Substitutions in a nanobody against a Bacteroides nucleotidyltransferase domain-containing protein

The target was a nucleotidyltransferase domain-containing protein from Bacteroides.

Target sequence: MKYGLEEQTLQTIFLIFGKYPEVEEVILYGSRAKGNFKPFSDIDITLKGKISPETLLSINCAFSESSLPYLFDISIFNDLNNQNLIDHINRWGKVIYTAASTDISANQP

Starting nanobody, numbered sequentially along the chain: QVQLVETGGGLVQPGGSLRLSCTASGFLFFFSNMHWVRQAPGKGLEWLSSIRGPRGIISYADSVKGRFTISRDNAKNTLYLQMNSLQPDDTAVYFCARRFGADIDPAHAYWGQGTQVTVSS

Predicted complex (target, then binder):
């Protein structure tokens, strides 16, 4: 159990993000990253990458359709405009997922 | 960028009603956890109500349950608070907030500028 989340929950989160190659990093922040969470604390996530509004919407729909019993708050890091939040993420954020490196020469036609 | 703008405050007599609105932009409103919070003069922040996530799960503080009703219009990106049976103790600045909670630093939440509600004869 990491961040107050069971391994099965984390694996489901990773499977969802794995469908979106535009997502380069997934950063957990807030109480779960600091360690002062409660059992039903929201899962606060910010994403790094070149993520379109359409992709962000699709990600939110995927989490909404999942059976996960948590409320997710998903943002794009480069779109954040709250400096106190940005400073918190920079200090306490935990990278929980990084896109698998794709060898472009191996996968190009 | 996230922007929240509250409207609908004003002066009402005890027993009166007001409807507050909060227009949101810069984020996916339907998927967000939205809250009404108030601050009476010289007092701390008091959470009042939430509507959470795409399922729209609603909760209320005991102090307002039965008198206040939270709702939203996802097509208009607007959060509402219908306040009935207002009392002088309801006098406060009312804020809508995104990302508020007991385990969340208020400085990390997104806030509107607030709207003043004054209940006085």
């Amino acid at each position: 159990m990491k961040y107050g989340l069971e391994e099965q929950t984390l694996q489901t989160i990773f499977l969802i993000f794995g469908k979106y190659p535009e997502v380069e990093e997934v950063i957990l922040y807030g109480s779960r990253a600091k360690g002062n969470f409660k059992p039903f604390s929201d899962i606060d996530i910010t994403l790094k990458g070149k993520i379109s509004p359409e992709t962000l919407l699709s990600i939110n729909c995927a989490f909404s359709e999942s059976s996960l019993p948590y409320l997710f708050d998903i943002s794009i890091f480069n779109d954040l405009n709250n400096q106190n939040l940005i400073d918190h993420i920079n200090r306490w954020g935990k990278v929980i997922y990084t896109a698998a490196s794709t060898d472009i020469s191996a996968n190009q036609p | 960028q996230v922007q929240l703008v509250e409207t609908g405050g004003g002066l009402v007599q005890p027993g009166g009603s007001l409807r507050l609105s909060c227009t949101a932009s810069g984020f996916l409103f339907f998927f967000s956890n939205m809250h009404w919070v108030r601050q009476a003069p010289g007092k701390g922040l008091e959470w009042l109500s939430s509507i959470r996530g795409p399922r729209g799960i609603i909760s209320y503080a005991d102090s307002v349950k039965g008198r206040f009703t939270i709702s939203r219009d996802n097509a208009k990106n607007t959060l509402y608070l219908q306040m009935n049976s207002l009392q002088p103790d309801d006098t406060a600045v009312y804020f809508c907030a995104r990302r508020f909670g007991a385990d969340i630093d208020p400085a990390h939440a997104y806030w509107g500028q607030g709207t003043q509600v004054t209940v006085s004869s």

All structures and binding effects described here were computed, and none were measured.

The first trial made the substitution R98K in the binder's CDR3. Carrying it, the modelled complex appeared about as stable as the starting design, which remained the reference, the best design so far. R98 had formed a salt bridge with target D73, and lysine kept it, while binder R99 gained one to the same aspartate. Either positive side chain seemed able to serve here.

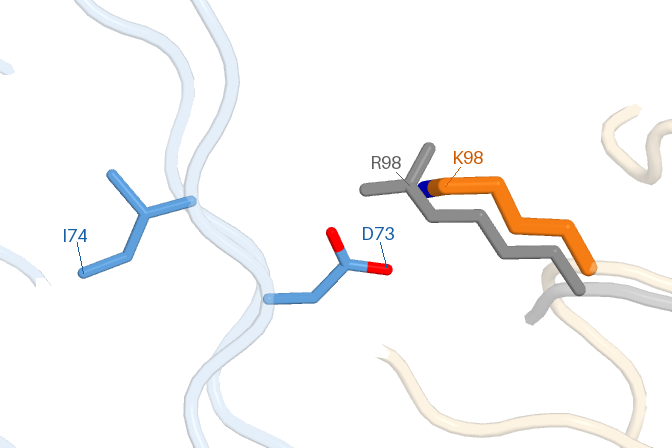
R98K beside target D73 and I74, with the old side chain gray, the new one orange and target residues blue. Here and below, any dashes link polar atoms that lie close in one sampled model; a bond that most other predictions lack is treated as absent in the text.

The next trial tested R99L. In predicted binding, this variant was essentially unchanged, and the reference stood. R99 had rested against target Y29 and paired with target D44, whereas leucine only grazed target D73. Binder D103 also lost its contacts with target S31. The contacts did not explain why these losses cost so little.

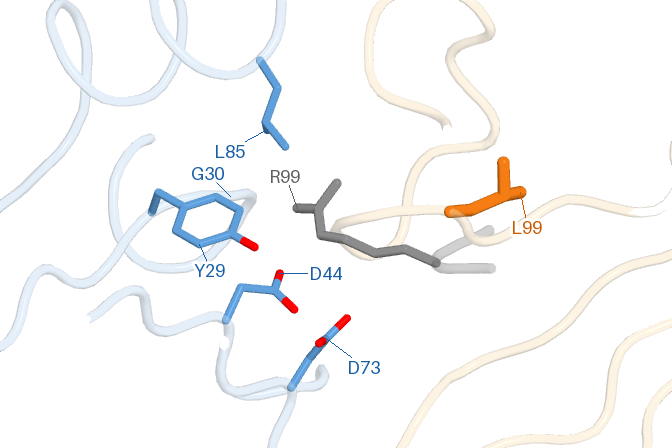
R99L with target Y29, D44 and D73.

Once Y110W was introduced at the end of CDR3, the predicted interaction strengthened, and this variant became the reference. Tyrosine had lain against target N82 and L85. Tryptophan lay against target L80 and L85 and formed a hydrogen bond with target N81. Its larger ring plausibly covered the two leucines better, burying more nonpolar surface.

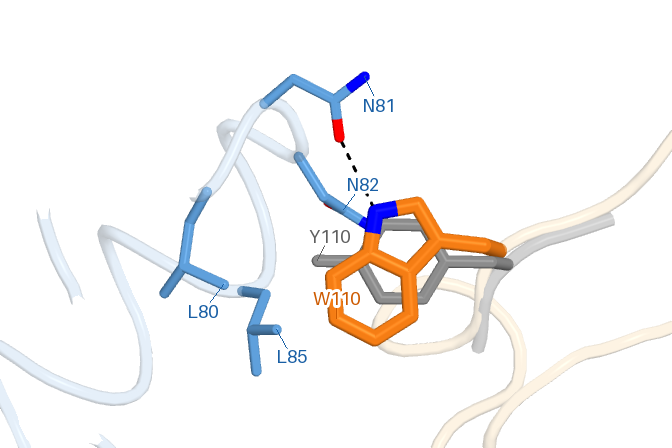
Y110W with target L80, N81, N82 and L85.

P54S, in CDR2, probably impaired binding, according to the prediction, and was dropped. Proline had made only glancing contact with target S64, while serine formed a hydrogen bond to it, so the contacts alone did not account for the decline. Proline restricts the backbone, and losing that restraint may have cost more than the new bond returned.

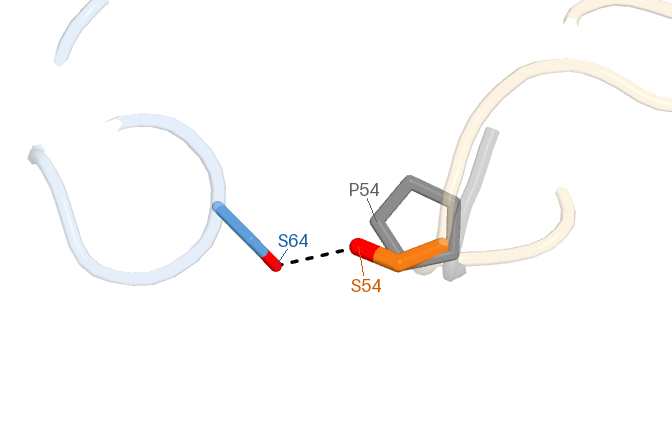
P54S beside target S64.

With S32A in CDR1, the modelled complex appeared more stable than the reference, and the substitution was carried forward alongside Y110W. Neither side chain had any lasting contact with the target, so the benefit was presumably indirect. Alanine may have helped settle the neighbouring binder residues: F31, which sat on target L57, N60 and C61, and N33, which hydrogen-bonded to target D42.

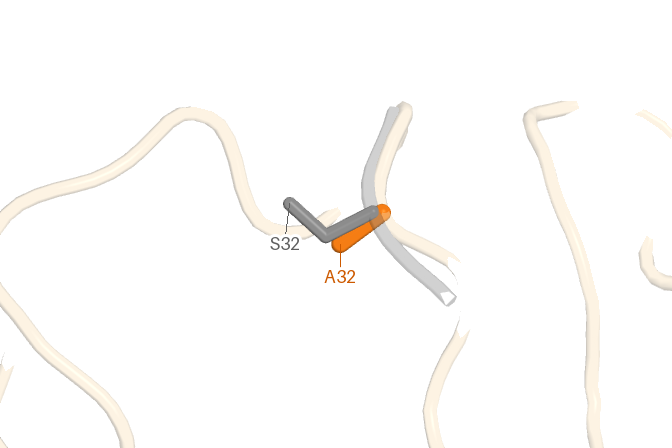
S32A, with no target residue near enough to be drawn.

The following trial combined R98F and D103L. Predicted binding was severely impaired, and both were discarded. In the reference, R98 had paired with target D73, and D103 had hydrogen-bonded to target S31 and S41. The variant could not be placed reliably on the target, leaving its contacts unknown. Neither nonpolar side chain could supply those polar bonds, but the trial did not separate their effects.

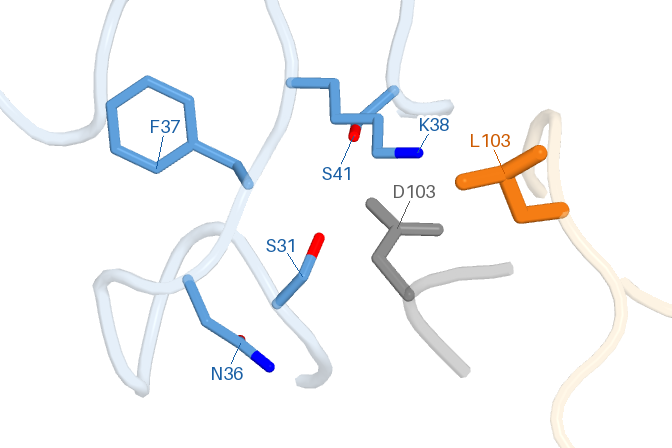
D103L laid onto the earlier design's pose, near target S31, K38 and S41.

When L28K was introduced in CDR1, the predicted interaction weakened sharply, and the reference was retained. Leucine had nestled against L56 and L57 on a target helix, while the lysine variant had no dependable binding position. A likely reason was that a charged group would have to shed water to sit on this nonpolar patch, with little in return.

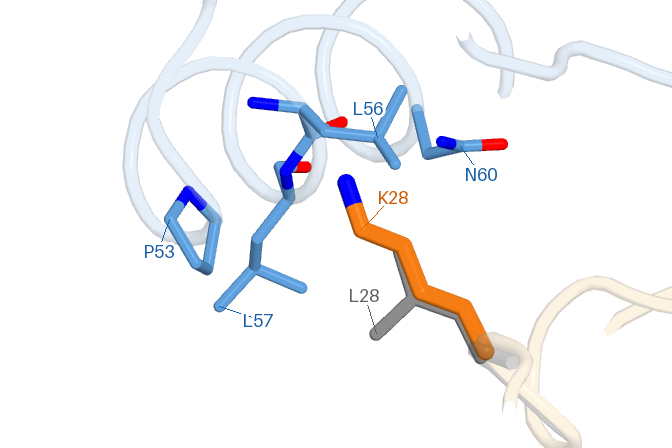
L28K laid onto the earlier design's pose, near target L56, L57 and N60.

Together, R99I and W110Y were predicted to improve binding, giving a reference that differed from the start by S32A and R99I. Isoleucine gave up the arginine's contacts with target Y29 and D44 and only brushed target D73. The restored Y110 left target L80 and L85 to rest on target N81 and hydrogen-bond to its backbone.

The binder also shifted on the target. Its F100 now covered target L80 and L85, and its A102 made a backbone hydrogen bond to target D44, while its D103 let go of target S31 and S41. The gain may have come from this rearrangement, though this trial alone could credit neither substitution.

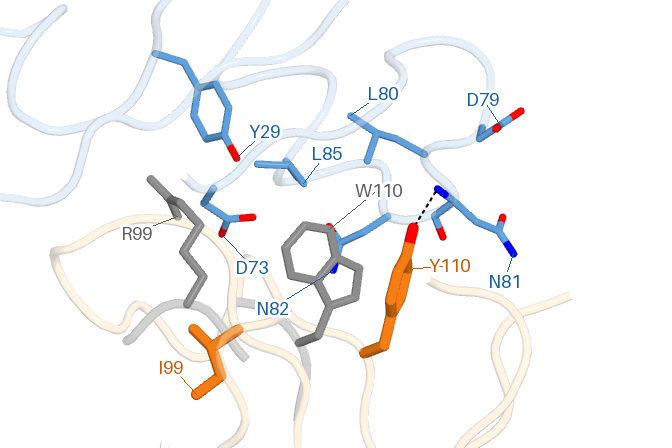
R99I and W110Y with target Y29, D73, L80, N81 and L85.

Carrying G53D in CDR2 and A107L in CDR3, the modelled complex appeared far less stable than the reference, and neither was kept. The contacts offered no explanation: binder position 53 still just reached target L71, and position 107 kept its backbone hydrogen bond to target N82 and its contact with target N84. Lost glycine flexibility, added charge or the bulk of leucine could each have contributed.

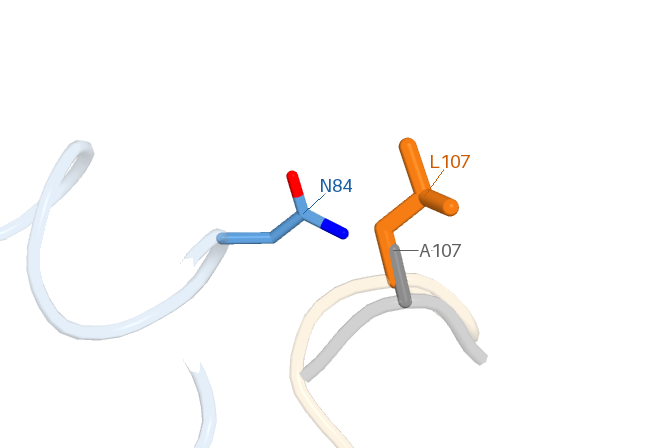
A107L beside target N84.

For the A102S variant, predicted binding was about the same, so alanine stayed. The backbone hydrogen bond to target D44 gave way to contacts between the serine and target S41 and D42. The exchange seemed roughly even, suggesting that either small residue suited this polar spot.

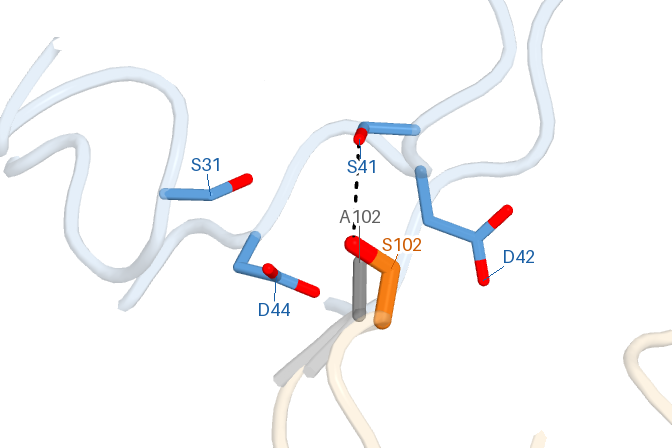
A102S with target S31, S41, D42 and D44.

Once L28S and R98K were introduced together, the predicted interaction weakened greatly, and the pair was rejected. No trustworthy pose showed what became of the contacts of L28 with target L56 and L57, or of R98 with target D73. Because R98K alone had been tolerated, albeit in an earlier design, suspicion fell on L28S. Small, polar serine would cover the target leucines poorly, and lysine's result at this position also pointed to a need for nonpolar contact.

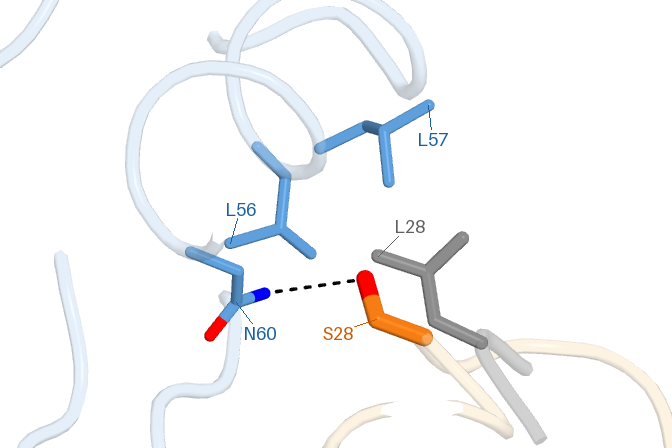
L28S with target L56, L57 and N60.

A107D with H108D was predicted to impair binding heavily, and the reference stood. A107 had contacted target N82 and N84, and H108 had fitted against N84, L85 and H88 on a target helix. The variant's placement was too uncertain to give new contacts. Removing the histidine ring or adding adjacent negative charges might have disrupted this patch.

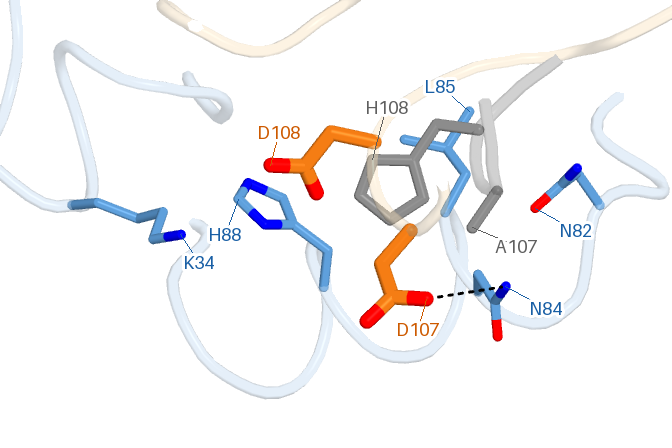
A107D and H108D with target N82, N84, L85 and H88.

With R98N alone, the modelled complex appeared much less stable than the reference, so arginine was kept. The variant had no reliable pose, and short, neutral asparagine could not have reproduced the salt bridge to target D73. Set beside the tolerated lysine, this suggested that binder position 98 needed a positive charge on a long side chain.

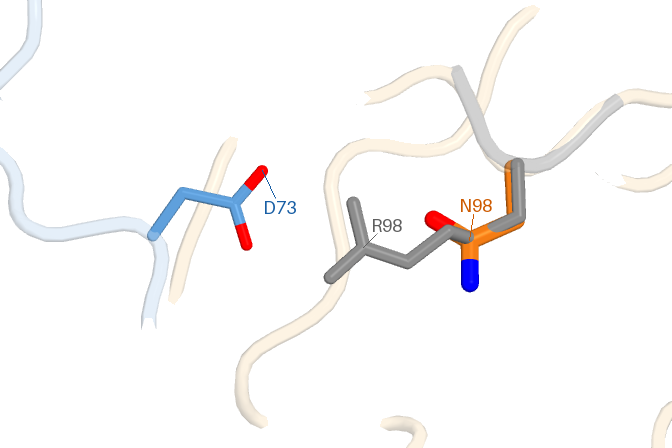
R98N laid onto the earlier design's pose, near target D73.

A107D was then tried by itself. Predicted binding was little changed, and the substitution was not adopted. Aspartate preserved the contact with target N84 and the backbone hydrogen bond to target N82, and binder I57 gained a contact with target L71. The earlier double substitution had therefore probably suffered from H108D, either alone or through the combined charge.

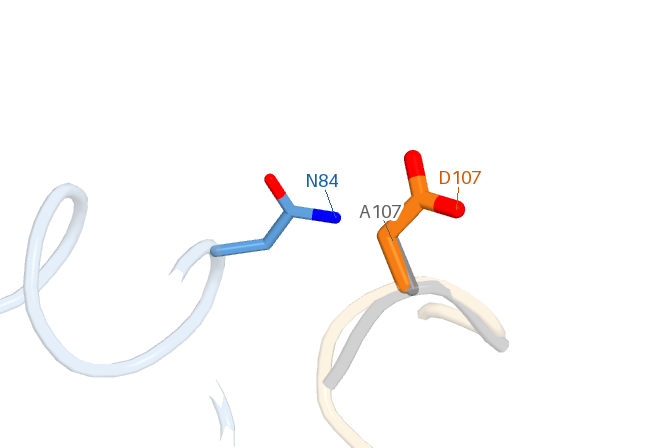
A107D beside target N84.

When Y110W was introduced again, now alongside I99, the predicted interaction strengthened, and the variant became the reference. Where tyrosine had engaged target N81, tryptophan lay against target L80 and hydrogen-bonded to its backbone. Binder I57 also reached target L71, and binder F100 reached target Y29. Tryptophan had thus outranked tyrosine in two settings, perhaps because it joins a broader nonpolar face to a hydrogen bond donor.

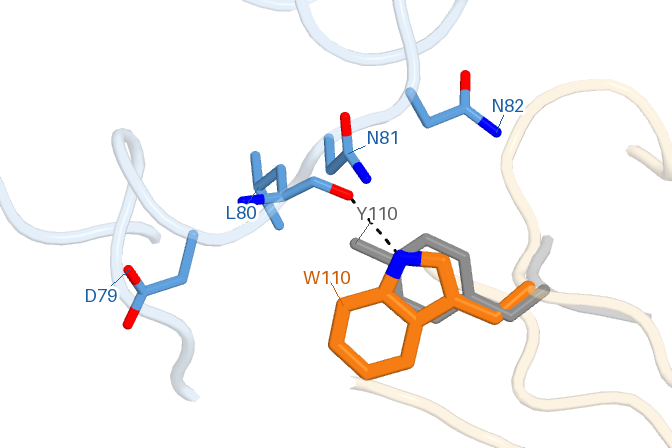
Y110W with target D79, L80, N81 and N82.

R52Y, in CDR2, probably impaired binding by a wide margin, as modelled, and was discarded. Arginine had both touched target L71 and formed a salt bridge with target D42. Tyrosine kept only the L71 contact, which implied that the charge pairing was the important part.

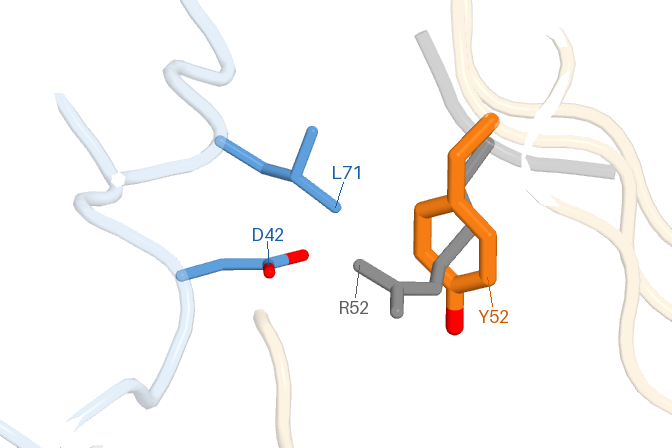
R52Y with target D42 and L71.

The best design overall carried S32A, R99I and Y110W, and was predicted to bind far better than the start. It differed only by R99I from the earlier reference carrying S32A and Y110W, so the successive gains between them supported a benefit from isoleucine itself. Its slight direct contact did not explain why it helped when leucine, in the starting design, had not.

Final sequence: QVQLVETGGGLVQPGGSLRLSCTASGFLFFFANMHWVRQAPGKGLEWLSSIRGPRGIISYADSVKGRFTISRDNAKNTLYLQMNSLQPDDTAVYFCARIFGADIDPAHAWWGQGTQVTVSS

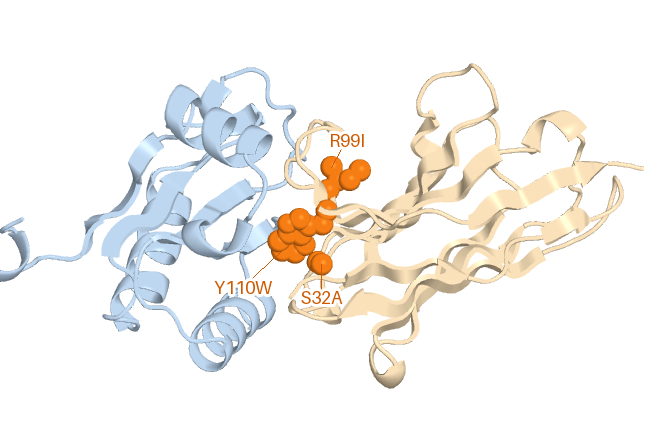
The whole final complex, with the target pale blue, the binder pale orange and the side chains that differ from the start as orange spheres.

The predictions favored a binder that met the target's D42 and D73 with positive charges: arginine at position 52, and arginine or lysine at 98. They favored nonpolar or aromatic cover for the target's leucines, with binder L28 on L56 and L57, binder H108 on L85 and its helix neighbours, and binder W110 on L80. Binder F31 and F100 added similar cover, though neither was varied. Backbone hydrogen bonds ran from binder A102 to target D44 and from binder A107 and A109 to target N82, with serine tolerated at 102 and aspartate at 107. Alanine at 32 and isoleucine at 99 were preferred despite little or no direct contact.

The predictions disfavored removing the binder's charge at 52 or 98, placing a polar or charged residue at 28, and replacing P54 with serine. They also went against G53D combined with A107L, and probably against aspartate in place of H108.